Nanobody design against a phytanoyl-CoA dioxygenase family protein

The surface the nanobody covers is made mostly of loops, with short stretches of strand and helix, and mixes aromatic and aliphatic side chains with polar and charged ones. It belongs to a phytanoyl-CoA dioxygenase family protein from the PVC group of bacteria. All structures and binding effects here are computed, not measured.

Target sequence, possibly one domain of the protein: MITTNNAIVTDDMIRQFKEEGYFIIEKALAEEQIEAMRGELGGFMDAIHQKMDEEGTDSLGITHRNKRYFIPHTYNRSQIMHDFIFGPIMQEICRATLGDNVNFFLDQWVVKSAEKGMSFSWHQDSGYIGFDHNPYLTCWTPLDDVNEENGTVYLLPYSHIGVKTRVTHIWDEVTNDMIGYFGDDPGIPVIVPAGSIACFSSVCFHRSGVNTSPNMRRVMLTQYSADRIIDPLTKKPQISAIPFIKDGEVINECYPIKDPHDIG

Starting nanobody: QVQLVESGGGLVQAGGSLRLSCAASGSFFSISNAGWYRQAPGKQRELVAAIDKKGKTTYADSVKGRFTISRDNAKNTVYLQMNSLKPGDTAVYYCNLLFEGRDRELDYWGQGTQVTVSS

This is the structural model for those sequences.
Amino acid sequence: MITTNNAIVTDDMIRQFKEEGYFIIEKALAEEQIEAMRGELGGFMDAIHQKMDEEGTDSLGITHRNKRYFIPHTYNRSQIMHDFIFGPIMQEICRATLGDNVNFFLDQWVVKSAEKGMSFSWHQDSGYIGFDHNPYLTCWTPLDDVNEENGTVYLLPYSHIGVKTRVTHIWDEVTNDMIGYFGDDPGIPVIVPAGSIACFSSVCFHRSGVNTSPNMRRVMLTQYSADRIIDPLTKKPQISAIPFIKDGEVINECYPIKDPHDIG
Amino acid sequence: QVQLVESGGGLVQAGGSLRLSCAASGSFFSISNAGWYRQAPGKQRELVAAIDKKGKTTYADSVKGRFTISRDNAKNTVYLQMNSLKPGDTAVYYCNLLFEGRDRELDYWGQGTQVTVSS
């Protein structure tokens, strides 16, 4: 058997995840995979534009034509996306951060159009869940080179503010944002080439700036958890959980490809 | 954290009225869009009425003029007043809250309440 000489996730990365809440894997994806995923996004954007045309609108929910796109649930609408989301790279990341039992929560494309894109205020992903739960994992995979000019994510290491737990978030009517950190620390910008992966805990604060560059910025966001998150009052899952790894073994479930026009 | 509890369903004769209530817990009610959906046996779930966070209402054509949606943010409650009920209105009615944040949509559903309209 021929394997790569290097584990994608190193011991230093695991330590940094525990101590600071994040790590970064540069150039995790091969160029062919990046191009294939870009192609799939093009198809999803075309379907959205067709639906906008049929309805006579430039917006569908929070997605707006030629400004910003939020395209969820592509894992069962594209074999290419399925193979990325449940593939060997994600298997290694999930085992290293979450252990031998992992559920898939969601995937979402986040696109900031050229010279348009929105900023997002400091938040924890766990801040949108109003009850105690174990932290989960976000993987942030840019399909373009990212930097401060084109709206990359900034991460706030735990040691910068001494916070490793979920905090109360406050709704800001002006920005339409949930905000969990109001201090002055600028955080650490993720400056990496396309196909890198920034992995951060659901209690690691993050934010992003506007895309002021002449090119769109494309990101695939995926989330995974060791635990199911069950609302203690309703006894129902807060987030859908698709089994992915059970007792160290990948669960290969066949999911039928849904109609691309069923956007959520 | 949002939980939705519907009430007010039941059996009613054609031409009658019912008022459905949906009480929400948690902090997102006043900043969410609310709606009532229904699902009859063997049919897909359909929107009946919606009211956004600013109070603007939308109705399915089949219920316009008969049903009225309203909300009381102080009580975290959305209502559906259903008048002039027809047998075709028989369904399970579901309350929905949709939070549309800057970078995500969060969708919450109640358990449903049965409405049965006899002829």

Residues are numbered sequentially along each chain, not by an antibody scheme. Every mutation is in the binder and is made on the current lead, the best design so far. That is initially the starting nanobody, which the model cannot place reliably on the target.

Trial 1 pairs Phe28Ile in CDR1 with Gly101Pro in CDR3, and the model expects binding to fall. An aromatic ring becomes a branched chain and a flexible backbone position stiffens. Neither design docks convincingly, so contacts offer no explanation.

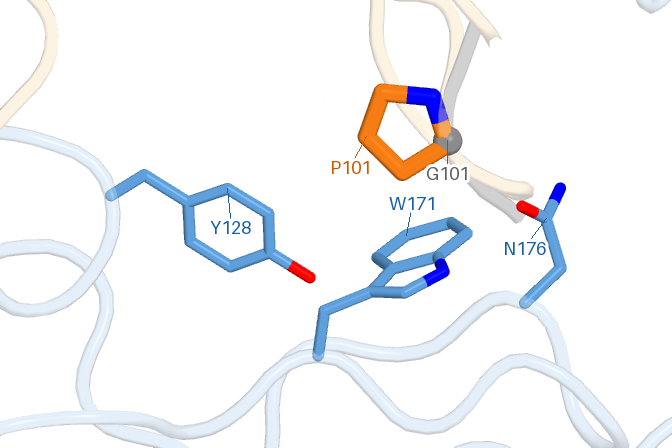
Gly101Pro with target Tyr128, Trp171 and Asn176; in close-ups the old side chain is gray, the new one orange and the target's residues blue. The close-ups each come from a single predicted structure, whose polar contacts are dashed; the description keeps to bonds found in a majority of the models.

In trial 2, the Arg102Phe and Asp103Leu variant ranks below the current lead for predicted binding. Exchanging these CDR3 charges for hydrophobic groups leaves the placement unresolved.

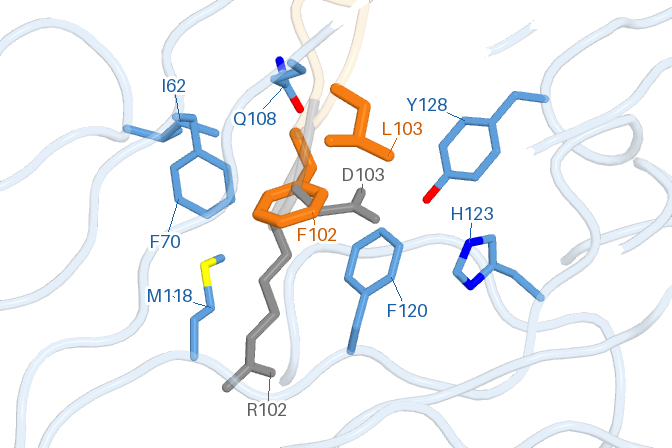
Arg102Phe and Asp103Leu with target residues including Met118, Phe120 and His123.

Trial 3, Arg104Tyr with Leu106Phe, is predicted to be affinity-reducing. CDR3 loses a positive charge and gains aromatic rings, but still finds no dependable position.

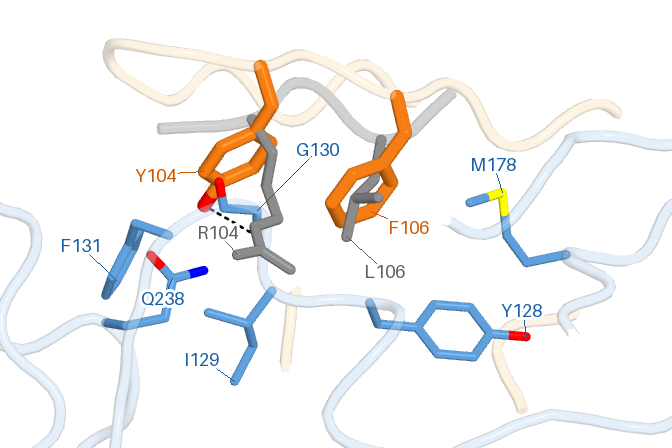
Arg104Tyr and Leu106Phe, the old binder laid onto the new pose, with target residues including Tyr128, Phe131 and Met178.

After Ile31Val and Lys53Leu in trial 4, modelled affinity is reduced. The first shortens a CDR1 side chain and the second removes a CDR2 charge, with no trustworthy contacts to compare.

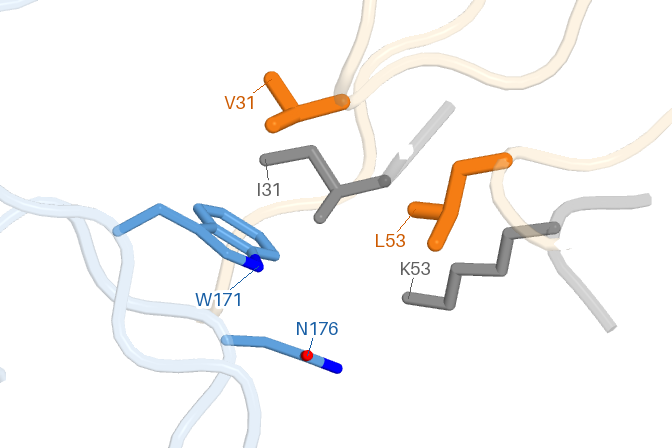
Ile31Val and Lys53Leu with target Trp171 and Asn176.

Trial 5 builds Phe99Ile and Leu106Phe into the current lead, giving the weaker predicted binder. Moving the aromatic ring along CDR3 does not settle the docking, and the starting sequence stays the lead.

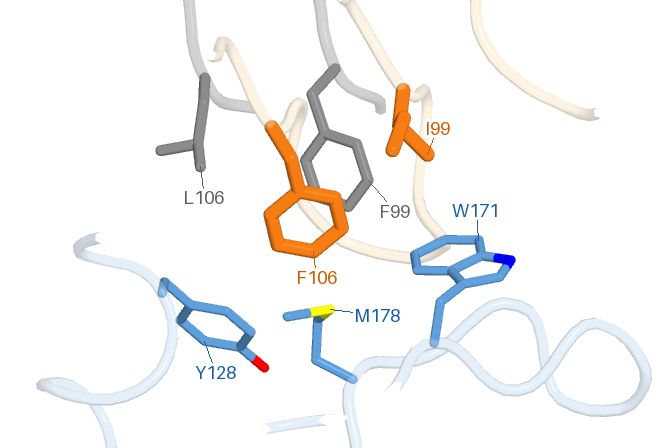
Phe99Ile and Leu106Phe with target Tyr128, Trp171 and Met178.

For Gly26Leu, Phe28Leu and Ile31Val in trial 6, the model expects binding to rise sharply. These CDR1 mutations bring a well-defined complex. Leu28 rests against target Tyr128 and Met178, Val31 lies on target Trp171, and Leu26 only grazes target Asp231 and Gln238. Aliphatic side chains plausibly suit the aromatic and methionine surface, but no mutation can be credited alone, and Ile31Val also appeared in the unsuccessful trial 4. All three carry forward.

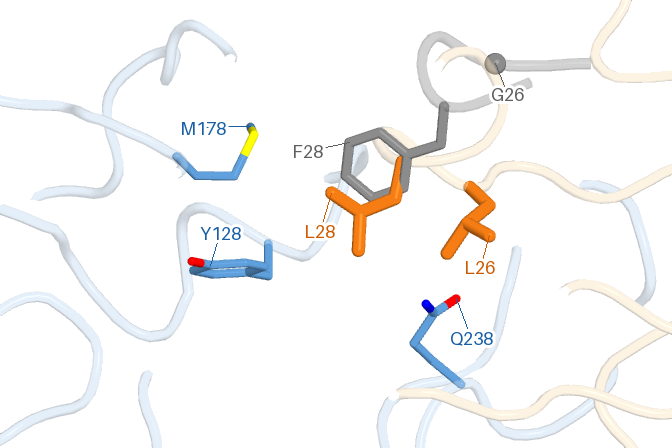
Phe28Leu and Gly26Leu with target Tyr128, Met178 and Gln238.

In trial 7, the Glu100Asp, Arg102Ser and Tyr108Phe variant ranks far below the current lead for predicted binding. In the lead's CDR3, Glu100 leans on target Ile62 and Tyr108 hydrogen-bonds to target Gln238. Arg102 lies across target Met118, Phe120, Thr175 and Asp177, hydrogen-bonds to the backbone of target Ser119 and Thr175, and pairs its own backbone with that of target Asn176. The variant has no reliable placement, perhaps because it shortens the packing side chains and removes the tyrosine hydroxyl together.

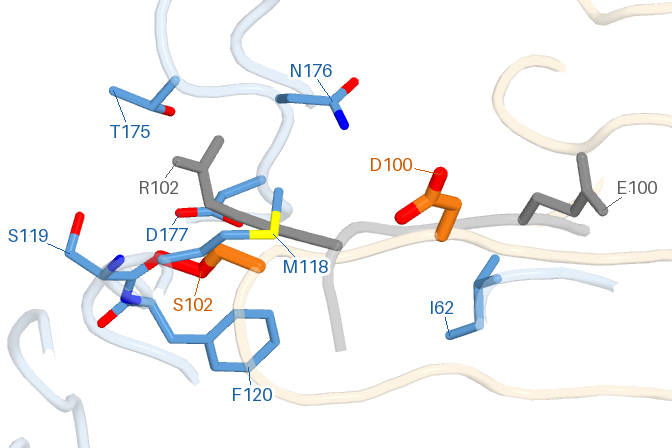
Arg102Ser and Glu100Asp with target residues including Ile62, Met118, Phe120 and Thr175.

Trial 8, Gly101Thr with Arg104Trp, is predicted to be strongly affinity-reducing. Arg104 forms a salt bridge with target Asp125, hydrogen-bonds to target His123 and lies against target Tyr128. Tryptophan cannot replace that charge. Gly101 skims target Ile62, Trp171 and Asn176, where a branched side chain may not fit. Either change could explain why the docking becomes uncertain.

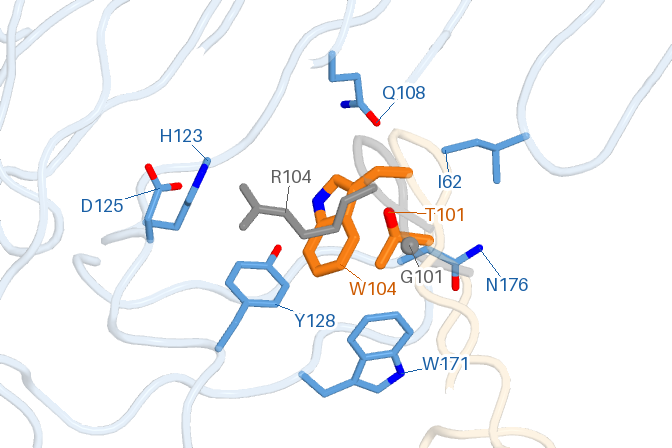
Arg104Trp and Gly101Thr, laid onto the earlier design's pose, with target residues including His123, Asp125, Tyr128 and Trp171.

After Glu105Leu and Tyr108Val in trial 9, modelled affinity is greatly reduced, and the complex is no longer well defined. Glu105 sits against target Ile62, which might seem to invite leucine. However, valine cannot supply the hydrogen bond from Tyr108 to target Gln238, and the two effects cannot be separated.

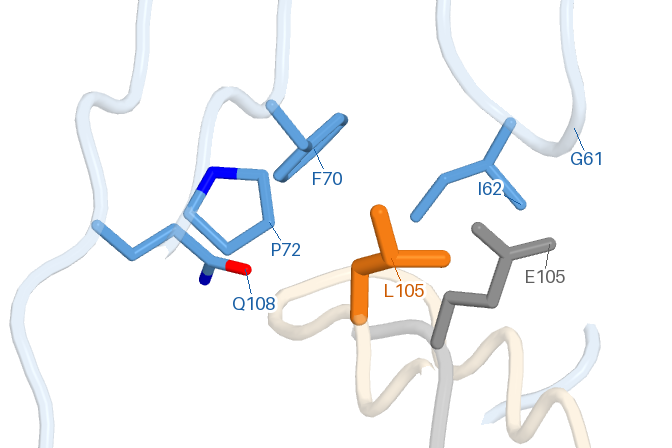
Glu105Leu with target residues including Gly61, Ile62 and Phe70.

Trial 10 builds in Gly101Leu and Asp103Glu, giving a much weaker predicted binder with no settled position. Asp103 rests on target Phe120, and glutamate keeps its charge but reaches further. Leucine adds considerable bulk beside target Trp171, so crowding is a plausible cause.

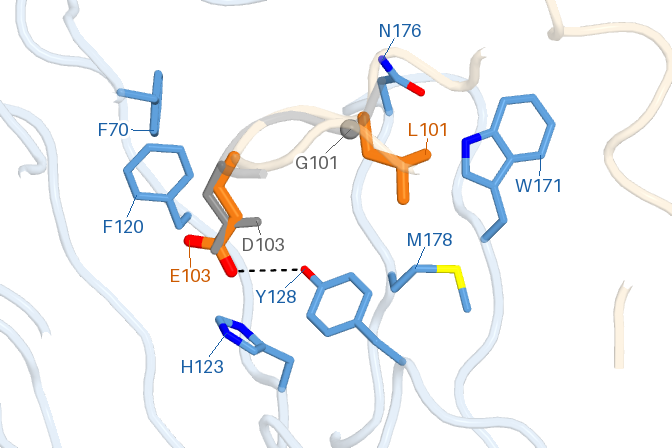
Asp103Glu and Gly101Leu with target residues including Phe120, His123 and Trp171.

For Gly101Ser and Arg102Met in trial 11, the model expects binding to fall. The binder stays docked, with Ser101 against target Trp171. Met102 keeps the packing on target Met118, Phe120 and Asp177 and the backbone pairing with target Asn176, but lacks arginine's hydrogen bonds to target Ser119 and Thr175. Binder Gln3 gains a hydrogen bond to the backbone of target Gln238, while binder Val5 leaves target Lys236. Binder Asp103 also comes close to target Asp177, and repulsion between them may contribute to the decline.

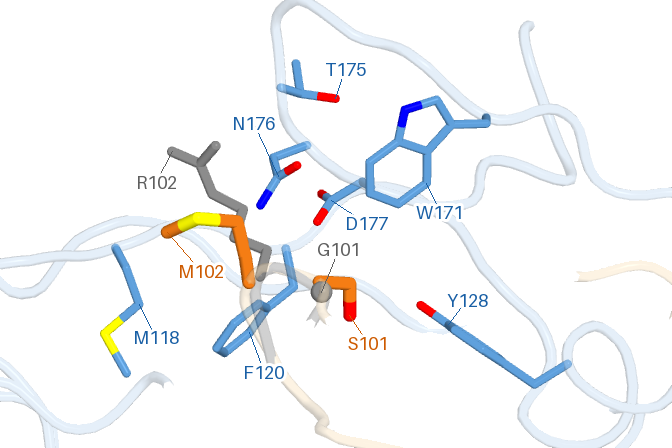
Arg102Met and Gly101Ser with target residues including Met118, Phe120, Trp171 and Asp177.

In trial 12, the Leu28Trp and Arg102Lys variant ranks above the current lead for predicted binding. Trp28 gives up leucine's contact with target Met178 but still lies against target Tyr128, and now hydrogen-bonds to its backbone, as an indole can and leucine's side chain cannot. Lys102 loses target Thr175 but keeps most of arginine's other contacts. Binder Ser25 gains a hydrogen bond to target Gln238, and binder Ser27 engages target Gly127 and Tyr128, while Tyr108 trades its earlier bond to Gln238 for one to that residue's backbone. A better-seated CDR1 may explain the gain, though neither mutation is tested alone. Both carry forward.

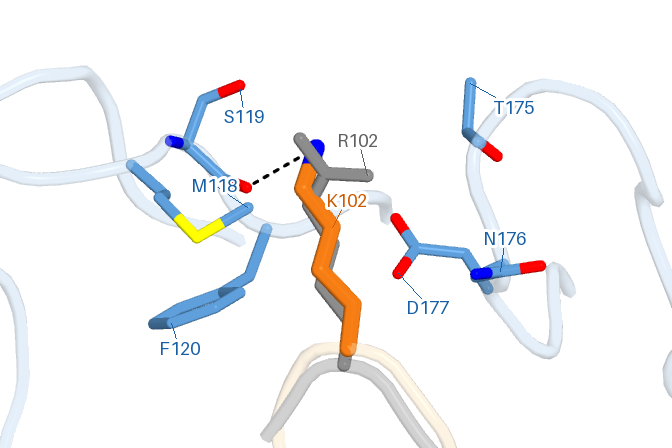
Arg102Lys with target residues including Met118, Ser119, Phe120 and Asn176.

Trial 13, combining Leu26Gly, Glu100Asp and Tyr108Asp, is predicted to be strongly affinity-reducing, and the docking becomes unreliable. Leu26 only brushes target Gly130 and Gln238, but glycine could loosen CDR1. The short aspartates may also fail to reach target Ile62 from position 100 and target Gln238 from position 108.

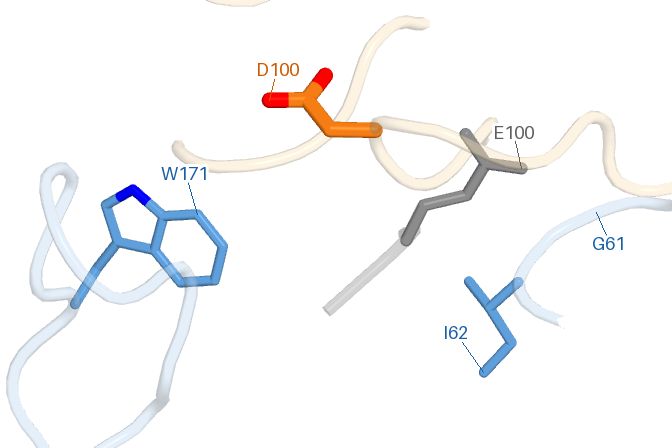
Glu100Asp, laid onto the earlier design's pose, with target Gly61, Ile62 and Trp171.

After Lys102Tyr, Asp103Phe and Arg104Tyr in trial 14, modelled affinity is greatly reduced. In the lead, this stretch covers target Met118 and Phe120, and both Asp103 and Arg104 hydrogen-bond to target His123. The aromatic run removes the salt bridge to target Asp125 and adds rigid bulk, either of which could explain why no dependable complex forms.

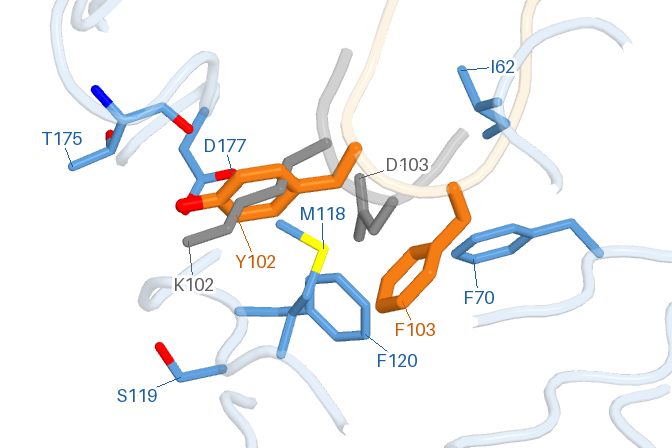
Lys102Tyr and Asp103Phe, laid onto the earlier design's pose, with target residues including Met118, Phe120 and Asp177.

Trial 15 builds in Leu26Gly, Asp52Thr and Gly101Thr, giving a much weaker predicted binder that cannot be placed reliably. Asp52 in CDR2 has no stable target contact and the two other positions make only glancing ones, so lost contacts explain little. Altered loop shape or crowding at position 101 is possible.

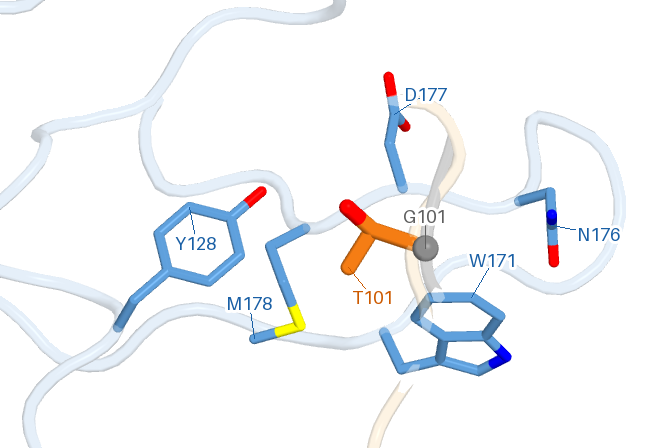
Gly101Thr with target residues including Tyr128, Trp171 and Asn176.

For Glu100Gln and Lys102Val in trial 16, the model expects binding to rise. Gln100 keeps glutamate's length and its contact with target Ile62, without the charge. Val102 loses the hydrogen bond to target Ser119 but still packs against target Met118, Phe120, Asn176 and Asp177 and keeps the backbone pairing. Binder Glu105 gains a hydrogen bond to the backbone of target Ile62, while Asp103 loses its bond to target His123. Position 102 therefore appears to need neither a charge nor side-chain hydrogen bonds, though the gain belongs to the pair. Both carry forward.

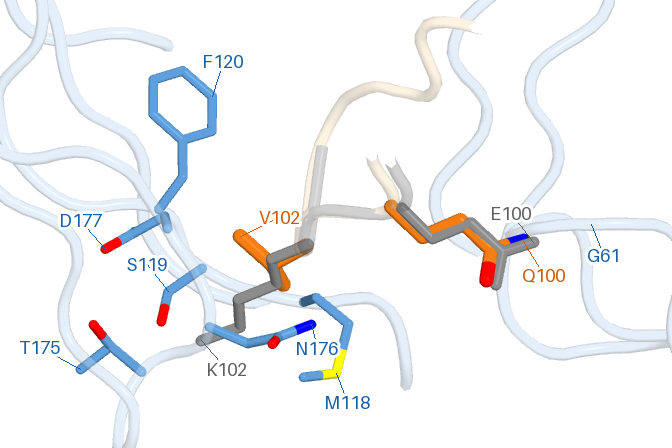
Lys102Val and Glu100Gln with target residues including Met118, Phe120, Asn176 and Asp177.

The trial 16 design is the best overall, with a confidently modelled interface and far better predicted binding than the start. It carries Gly26Leu, Phe28Trp, Ile31Val, Glu100Gln and Arg102Val.

Final nanobody: QVQLVESGGGLVQAGGSLRLSCAASLSWFSVSNAGWYRQAPGKQRELVAAIDKKGKTTYADSVKGRFTISRDNAKNTVYLQMNSLKPGDTAVYYCNLLFQGVDRELDYWGQGTQVTVSS

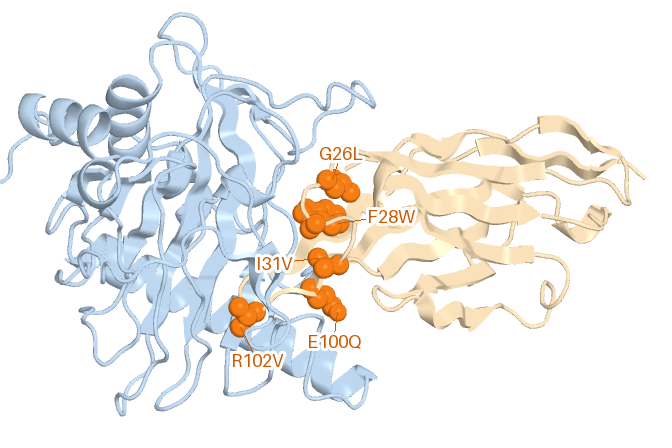
The final complex, target pale blue and binder pale orange, with side chains that differ from the start as orange spheres.

The predictions favor a binder that covers the target's Tyr128, Trp171 and Met178 with hydrophobic side chains: Trp28 on the tyrosine, Val31 on the tryptophan and Phe99 across the whole patch. Binder Ser27 and Trp28 add hydrogen bonds to the neighboring target backbone. In CDR3, the favored arrangement has compact Val102 on target Met118 and Phe120 with its backbone paired to target Asn176, Asp103 beside target Phe120, and positive Arg104 at target Asp125 and His123. Long polar side chains at 100 and 105 flank target Ile62. At the edge, binder Ser25 and Tyr108 hydrogen-bond to target Gln238, and binder Val5 rests on target Thr234 and Lys236.

The predictions disfavor variants that replace Gly101, put aromatic residues at 102 to 104, shorten position 100, remove Tyr108 or return position 26 to glycine. Each of these changes comes with other mutations, so they are cautions rather than isolated effects.